The target is lipoate--protein ligase from Candidatus Thorarchaeota.

Target sequence: MELLKVRFMRESSYKIPDGKLVKVKLQVSVGQIENIKILGDFFLHPEEAIQNIEEALIGAPEDENIIETRISNTLAEMEASFIGATARDIAKTIMIAWEANDL

Starting nanobody, numbered sequentially along the chain: QWQLVESGGGLVQAGGSLRLSCTASGFTFSRYLMGWYRQTAGNEREWVAFIDNDGDTIYADSVKGRFTISRDNAKNTVYLQMNSLKPEDTAVYYCAAAAVDEDEPPGRFQYWGQGTPVTVSS

Here is the predicted structure of the unmutated complex.
């Protein structure tokens, strides 16, 4: 059981056109997000919303639209706002990290 | 040593205007997101407006269309132009600065000014 859960972090960076830099650290198991960290020089208010977003993404499949929707729903629940990035920008950065080992 | 100094607060009649200023020192102002918060007695601070280092802005719904945040990086100063003021805008207004770092979670406000009181009379 533990040997099948070897820590493997996929990483990506995405410079949003006319925006900020987003970075993702991603762990995937059985086609689902197991762990994620979202970083970058964009702004999110309130700041604690980033943890809620990361938690809401656990279990998400490799589907950009599902990932974006989970982020958007969490933003609405928290009354949170980005500056310098959008939910779609974050979802795109996650997809880049997910697909990095396939190329 | 960092510093944020607000000015421009005062007493104004409803429907009037004020312009708040906040001058920064001791950090690289052009790399920081700047914000205005306000606080009434007995309540938590509430956000008013933010402006990032590229000049992109967001506003609380209660002030949209009436308040404008702007910045002048050459003067290390952020402004809040407050128009069509209402008695409910009465508060102590605080300037704040958030460091952003591409290798960290999205930034949080680290530096806070002393506050400048604004009173809007009916």
């Amino acid at each position: 059981m533990e040997l099948l859960k070897v820590r493997f972090m996929r990483e990506s960076s995405y410079k949003i056109p006319d925006g900020k830099l987003v970075k993702v650290k991603l762990q995937v198991s059985v086609g689902q997000i197991e762990n994620i960290k979202i970083l970058g020089d964009f702004f999110l208010h309130p700041e604690e919303a980033i943890q809620n977003i990361e938690e809401a993404l656990i279990g998400a499949p490799e589907d950009e639209n599902i990932i974006e929707t989970r982020i958007s729903n969490t933003l609405a629940e928290m009354e949170a706002s980005f500056i310098g990035a959008t939910a779609r920008d974050i979802a795109k950065t996650i997809m880049i990290a997910w697909e990095a080992n396939d190329l | 040593q960092w510093q944020l100094v607000e000015s421009g607060g005062g007493l104004v009649q409803a429907g009037g205007s004020l312009r708040l200023s906040c001058t920064a020192s001791g950090f690289t102002f052009s790399r920081y997101l700047m914000g205005w918060y306000r606080q009434t007695a007995g309540n938590e601070r509430e956000w008013v407006a933010f402006i990032d280092n590229d000049g992109d802005t967001i506003y609380a719904d209660s002030v949209k269309g009436r308040f404008t945040i702007s910045r002048d990086n050459a003067k290390n100063t952020v402004y809040l132009q407050m128009n069509s003021l209402k008695p409910e805008d009465t508060a102590v207004y605080y300037c704040a600065a958030a460091a952003v770092d591409e290798d960290e979670p999205p930034g949080r406000f680290q530096y806070w000014g002393q506050g400048t009181p604004v009173t809007v009379s009916s």

Every structure and every effect on binding described here is a computed prediction, not a measurement.

## Step 1: Position 109

Changing the binder's Phe109 to Ser, in CDR3, is predicted to diminish binding. The ring rests against target Phe43, whereas serine only grazes target Glu47. Binder Gly107 gains a backbone hydrogen bond with target Phe42, but that apparently cannot repay the lost aromatic contact. The starting nanobody remains the template, the best design so far.

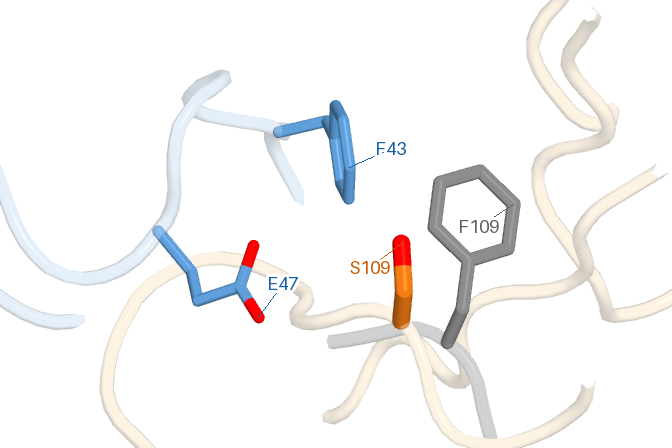
Phe109 to Ser beside target Phe43 and Glu47, with the old side chain gray, the new one orange and target residues blue. Dashes in these pictures mark polar contacts in a single prediction; the text counts only contacts that most of the models share.

## Step 2: Position 104

With Glu104 to Ile in CDR3, the nanobody is expected to be a weaker binder. The backbone hydrogen bond from this position to target Gly40 disappears, and binder Glu102 and Pro106 lose packing against target Asp41 and Phe43, respectively. Isoleucine branches close to the main chain, which may distort the loop.

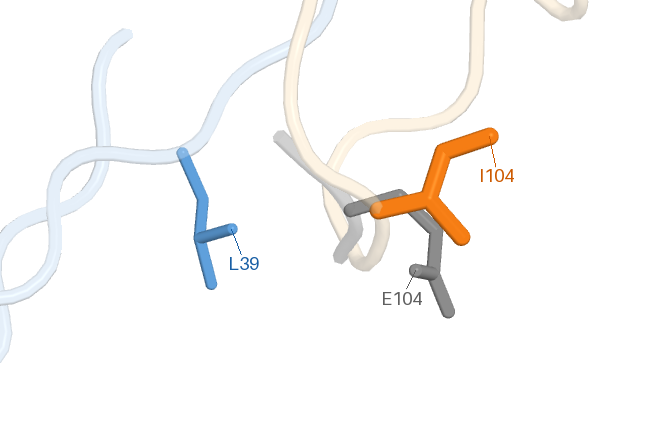
Glu104 to Ile near target Leu39.

## Step 3: Position 104

Glu104 to Phe is predicted to diminish binding. The hydrogen bond to target Gly40 is again lost, and phenylalanine merely brushes that residue and Leu39. Neither hydrophobic replacement seems to find useful packing here.

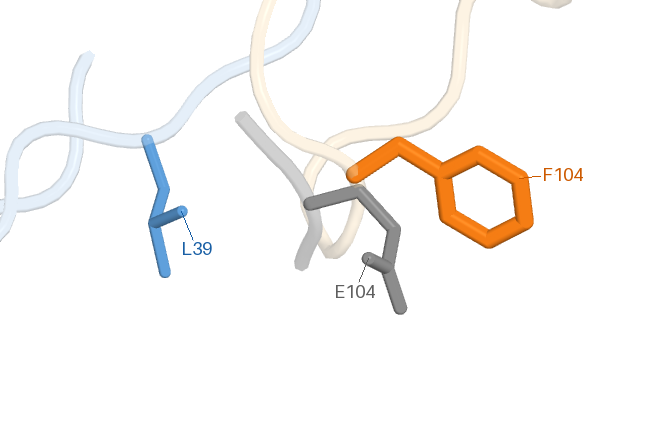
Glu104 to Phe near target Leu39.

## Step 4: Positions 105 and 106

Together, Pro105 to Val and Pro106 to Trp are expected to give a much weaker binder. In the template, Pro105 lies on target Leu39, while Pro106 nestles among target Phe42, Phe43, Leu44 and Ile50. The variant cannot be placed reliably on the target. Lost CDR3 rigidity or tryptophan's bulk could be responsible, but the pair does not separate them.

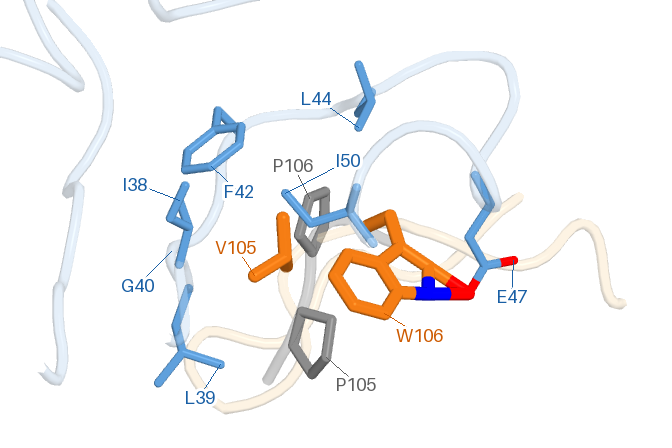
Pro105 to Val and Pro106 to Trp, with target Leu39, Phe42, Leu44 and Ile50.

## Step 5: Position 33

In CDR1, Leu33 to Val is predicted to boost binding. Both side chains touch target Phe43. Elsewhere, binder Arg108 gains a salt bridge with target Glu47, and binder Pro106 comes off Phe43. The smaller hydrophobic residue may let the loops settle better around that ring. Val33 joins the template.

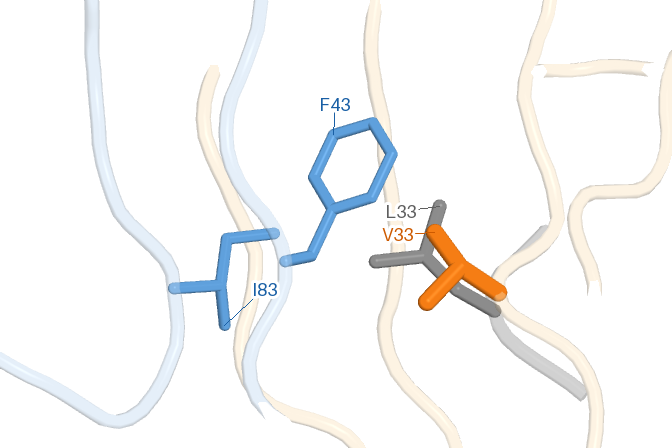
Leu33 to Val beside target Phe43 and Ile83.

## Step 6: Positions 102 and 109

Combining Glu102 to Tyr with Phe109 to Pro is predicted to diminish binding sharply. Glu102 normally lies against target Leu21 and Asp41, and Phe109 against target Phe43. No dependable bound arrangement emerges for the variant, so its contacts cannot tell us which CDR3 replacement does the damage.

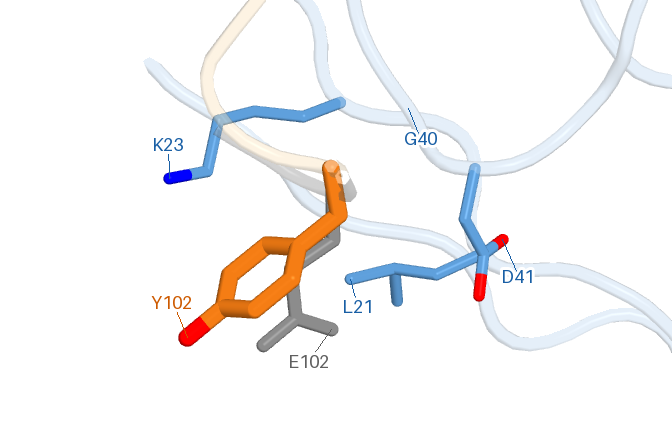
Glu102 to Tyr among target Leu21, Lys23, Gly40 and Asp41.

## Step 7: Position 109

On the Val33 template, Phe109 to Ser leaves predicted binding about the same. Serine again gives up the contact with target Phe43, and binder Arg108 loses packing against target Glu47. The contacts do not explain the difference from step 1, but the ring's value appears to depend on its neighbors. The template keeps Phe109.

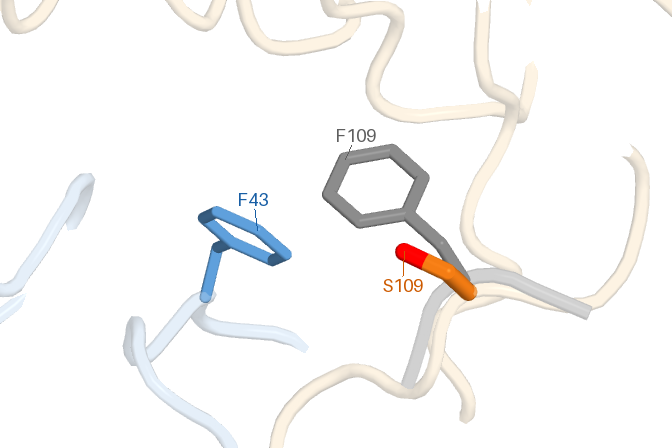
Phe109 to Ser beside target Phe43.

## Step 8: Position 100

Val100 to Asn in CDR3 is expected to make a far weaker binder. Asparagine keeps valine's contact with target Asp41 and adds a hydrogen bond to its backbone. However, binder Glu104 loses its backbone bond to target Gly40, and binder Arg108 its salt bridge to target Glu47. The new bond may pull the rest of the loop out of position.

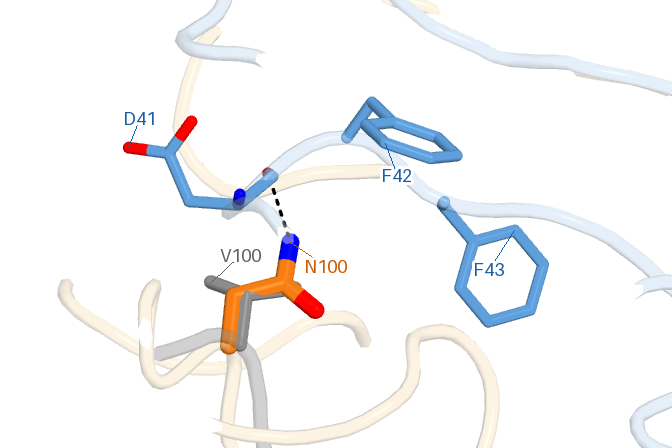
Val100 to Asn with target Asp41, Phe42 and Phe43.

## Step 9: Position 54

The CDR2 replacement Asp54 to His is predicted to diminish binding. Aspartate forms a salt bridge with target Lys20, while the mostly neutral histidine just leans against it. Binder Asp52 picks up a bridge to the same lysine, apparently an inadequate substitute.

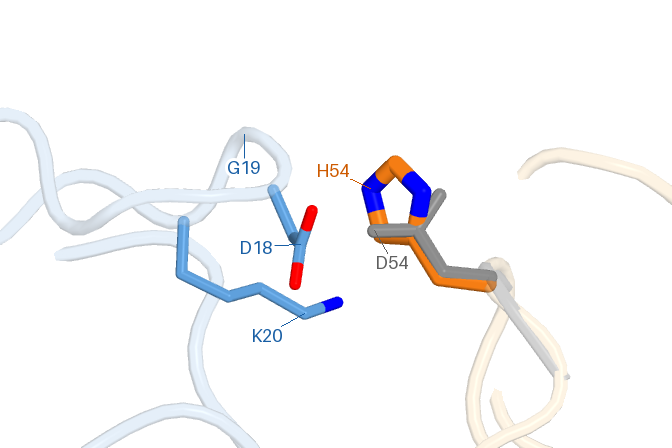
Asp54 to His near target Asp18, Gly19 and Lys20.

## Step 10: Position 105

After Pro105 to Asn, a weaker binder is expected. Packing against target Leu39 gives way to a hydrogen bond with target Lys37. Although binder Asp52 gains a salt bridge to target Lys20, the bonds from Glu104 to target Gly40 and from Arg108 to target Glu47 both vanish. As in step 8, a new polar contact seems to cost the loop its alignment.

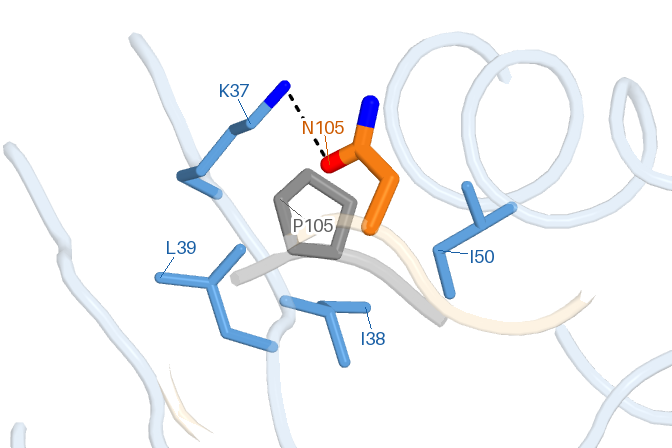
Pro105 to Asn with target Lys37, Ile38, Leu39 and Ile50.

## Step 11: Positions 53 and 104

Asn53 to Leu in CDR2, paired with Glu104 to Pro, is predicted to diminish binding greatly. The original residues hydrogen-bond to target Lys20 and Gly40, respectively, and the variant's position on the target is uncertain. Leucine has no polar side chain and proline no backbone NH, so either could contribute.

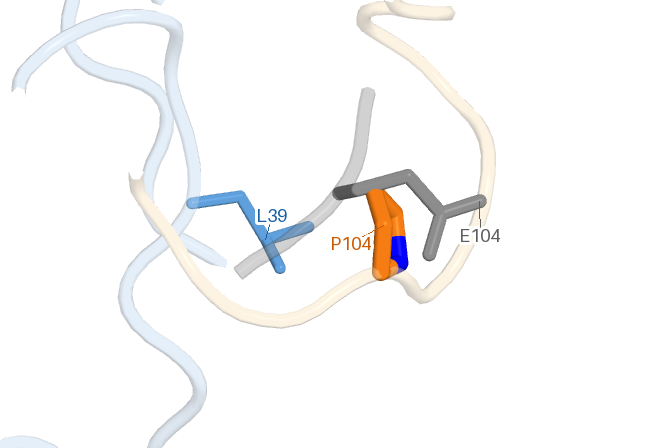
Glu104 to Pro near target Leu39.

## Step 12: Position 104

With Glu104 to Gln, the design is expected to be a stronger binder. Glutamine preserves both the side chain's shape and the backbone bond to target Gly40. Removing a negative charge from an acidic loop that faces target Asp41 may help, though no new contact accounts for the gain. Binder Arg108 loses its salt bridge to target Glu47, so that bridge looks dispensable. Gln104 enters the template.

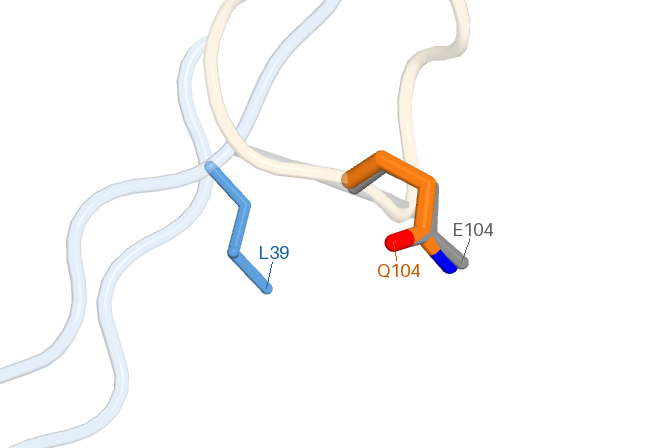
Glu104 to Gln near target Leu39.

## Step 13: Positions 101 and 107

Asp101 to Arg plus Gly107 to Asn makes little difference to predicted binding. Before and after, position 101 only skims target Gly40 and Asp41, and position 107 target Glu47. Such marginal contact probably explains why even a charge reversal is tolerated. Neither replacement is kept.

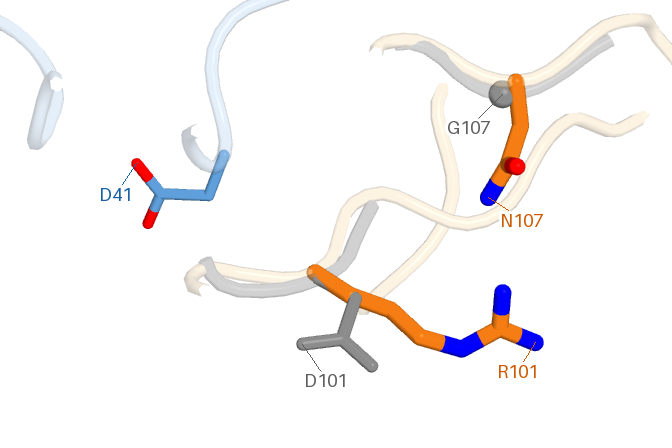
Asp101 to Arg and Gly107 to Asn, with target Asp41.

## Step 14: Positions 100 and 102

Val100 to Thr together with Glu102 to Pro is predicted to boost binding. Both positions still touch target Asp41, and 102 keeps its backbone bond to target Gly40 while giving up target Leu21. Proline removes a negative charge close to Asp41 and may stiffen the loop, and threonine offers a more polar version of valine's shape. The credit belongs to the pair, and both join the template.

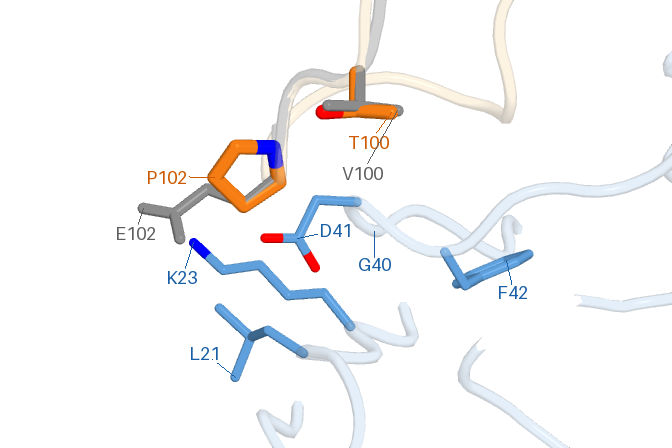
Val100 to Thr and Glu102 to Pro, with target Leu21, Gly40 and Asp41.

## Step 15: Position 102

Pro102 to Tyr is expected to yield a much weaker binder. Tyrosine lies against target Leu21 and Gly40, but lacks proline's hydrogen bond to Gly40 and its contact with Asp41. Binder Gln104 also loses its bond to Gly40, and binder Pro105 leaves target Leu39. The large ring seems to pry the loop off the target strand.

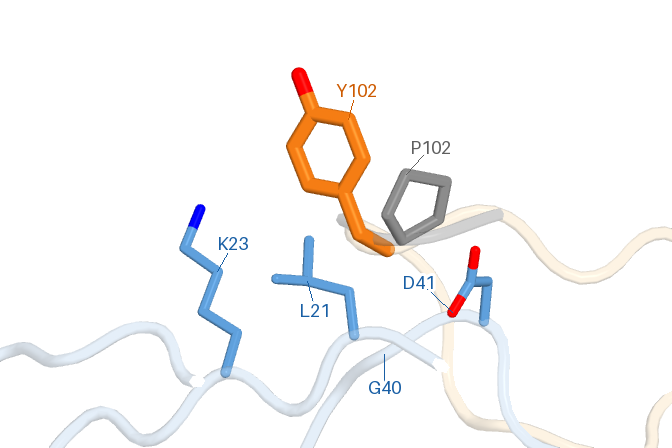
Pro102 to Tyr among target Leu21, Lys23, Gly40 and Asp41.

## Step 16: Positions 102 and 104

The combination of Pro102 to Ala and Gln104 to Arg is predicted to diminish binding. Both backbone bonds to target Gly40 survive, as does packing against target Asp41, so the contacts offer no explanation. Greater loop flexibility and the added positive charge are both candidates.

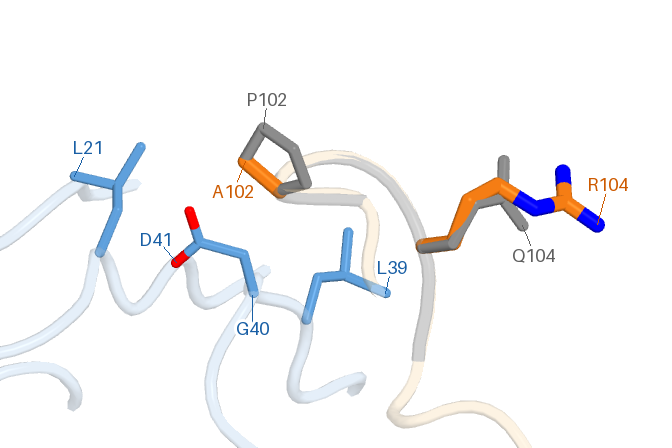
Pro102 to Ala and Gln104 to Arg, with target Leu21, Leu39, Gly40 and Asp41.

## Step 17: Position 109

Changing Phe109 to Trp is expected to give a weaker binder. Either ring contacts target Phe43, leaving the cause unclear. Since serine is tolerated in step 7, excess bulk may be the problem.

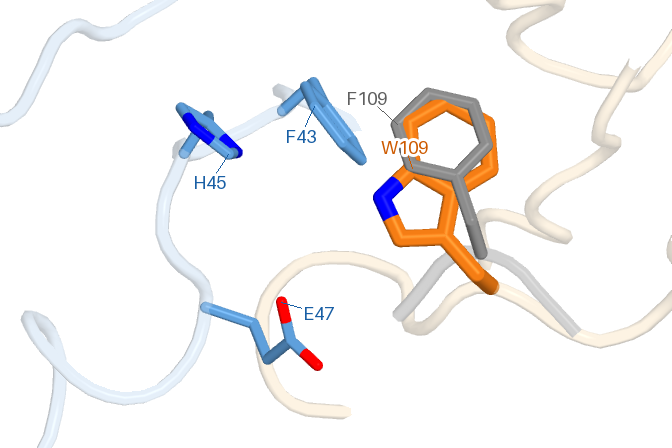
Phe109 to Trp beside target Phe43, His45 and Glu47.

## Step 18: Position 105

Pro105 to Met is predicted to diminish binding severely. Methionine reaches target Ile50 instead of covering Leu39. Polar and hydrophobic replacements both fare poorly here, suggesting that proline's compact ring and constrained backbone are what count.

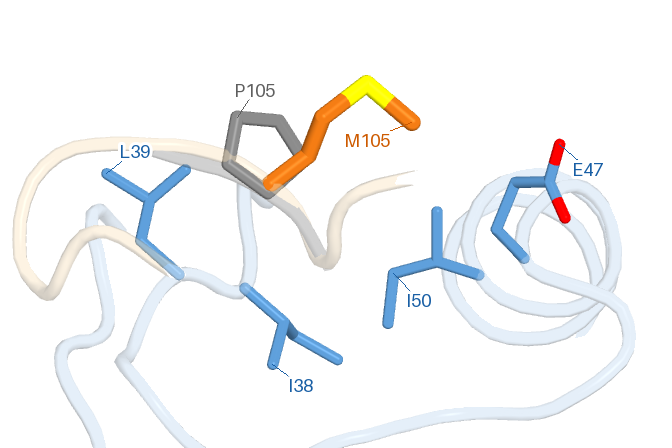
Pro105 to Met with target Ile38, Leu39, Glu47 and Ile50.

## Step 19: Position 101

With Asp101 to Asn, predicted binding is essentially unchanged. Both residues make only glancing contact with target Gly40 and Asp41, consistent with the tolerance in step 13. The template retains Asp101.

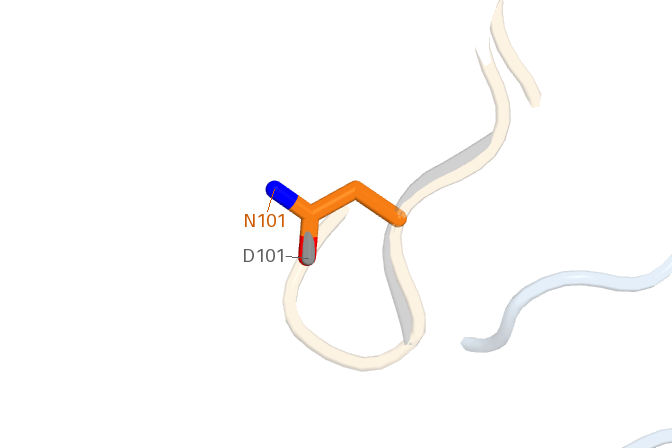
Asp101 to Asn, with no target residue close enough to draw.

## The resulting design

The best design carries Leu33 to Val, Val100 to Thr, Glu102 to Pro and Glu104 to Gln. It is expected to be a much stronger binder than the starting nanobody, and its interface is modelled with confidence.

Final sequence: QWQLVESGGGLVQAGGSLRLSCTASGFTFSRYVMGWYRQTAGNEREWVAFIDNDGDTIYADSVKGRFTISRDNAKNTVYLQMNSLKPEDTAVYYCAAAATDPDQPPGRFQYWGQGTPVTVSS

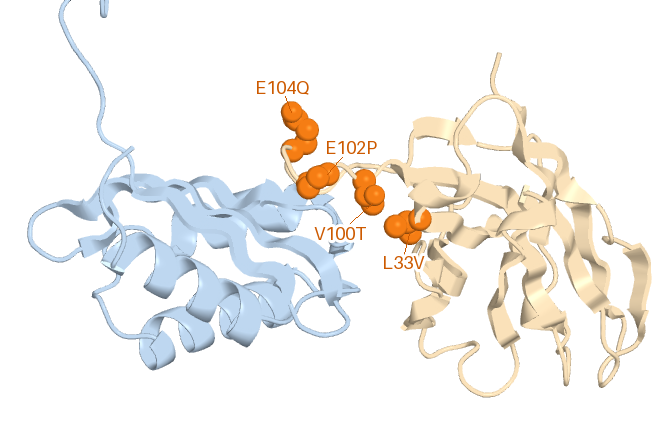
The final complex, with the target pale blue, the binder pale orange and side chains that differ from the start as orange spheres.

## What this target wants

The predictions favor a CDR3 that pairs with the backbone of target Gly40 through positions 102 and 104. The preferred combination is Thr100 and Pro102, both compact and uncharged, against target Asp41, with glutamine at 104 and Pro105 on target Leu39. Position 101 is permissive, and 107 may be too.

Around target Phe43, they favor valine over leucine at 33 and phenylalanine over tryptophan at 109. Target Lys20 is better served by aspartate than histidine at 54.

Other modelled contacts are never tested alone. Binder Tyr37, Trp47 and Phe50 surround target His45, while binder Asp52 and Ile58 cover target Ile83. Binder Asn53 and Asp103 engage target Lys20 and Lys23, respectively, and binder Pro106 sits among target Phe42, Leu44 and Ile50.

The predictions argue against a bulky aromatic at 102, hydrophobic residues at 104, replacing Pro105, and gaining a side-chain hydrogen bond at the expense of backbone pairing with target Gly40.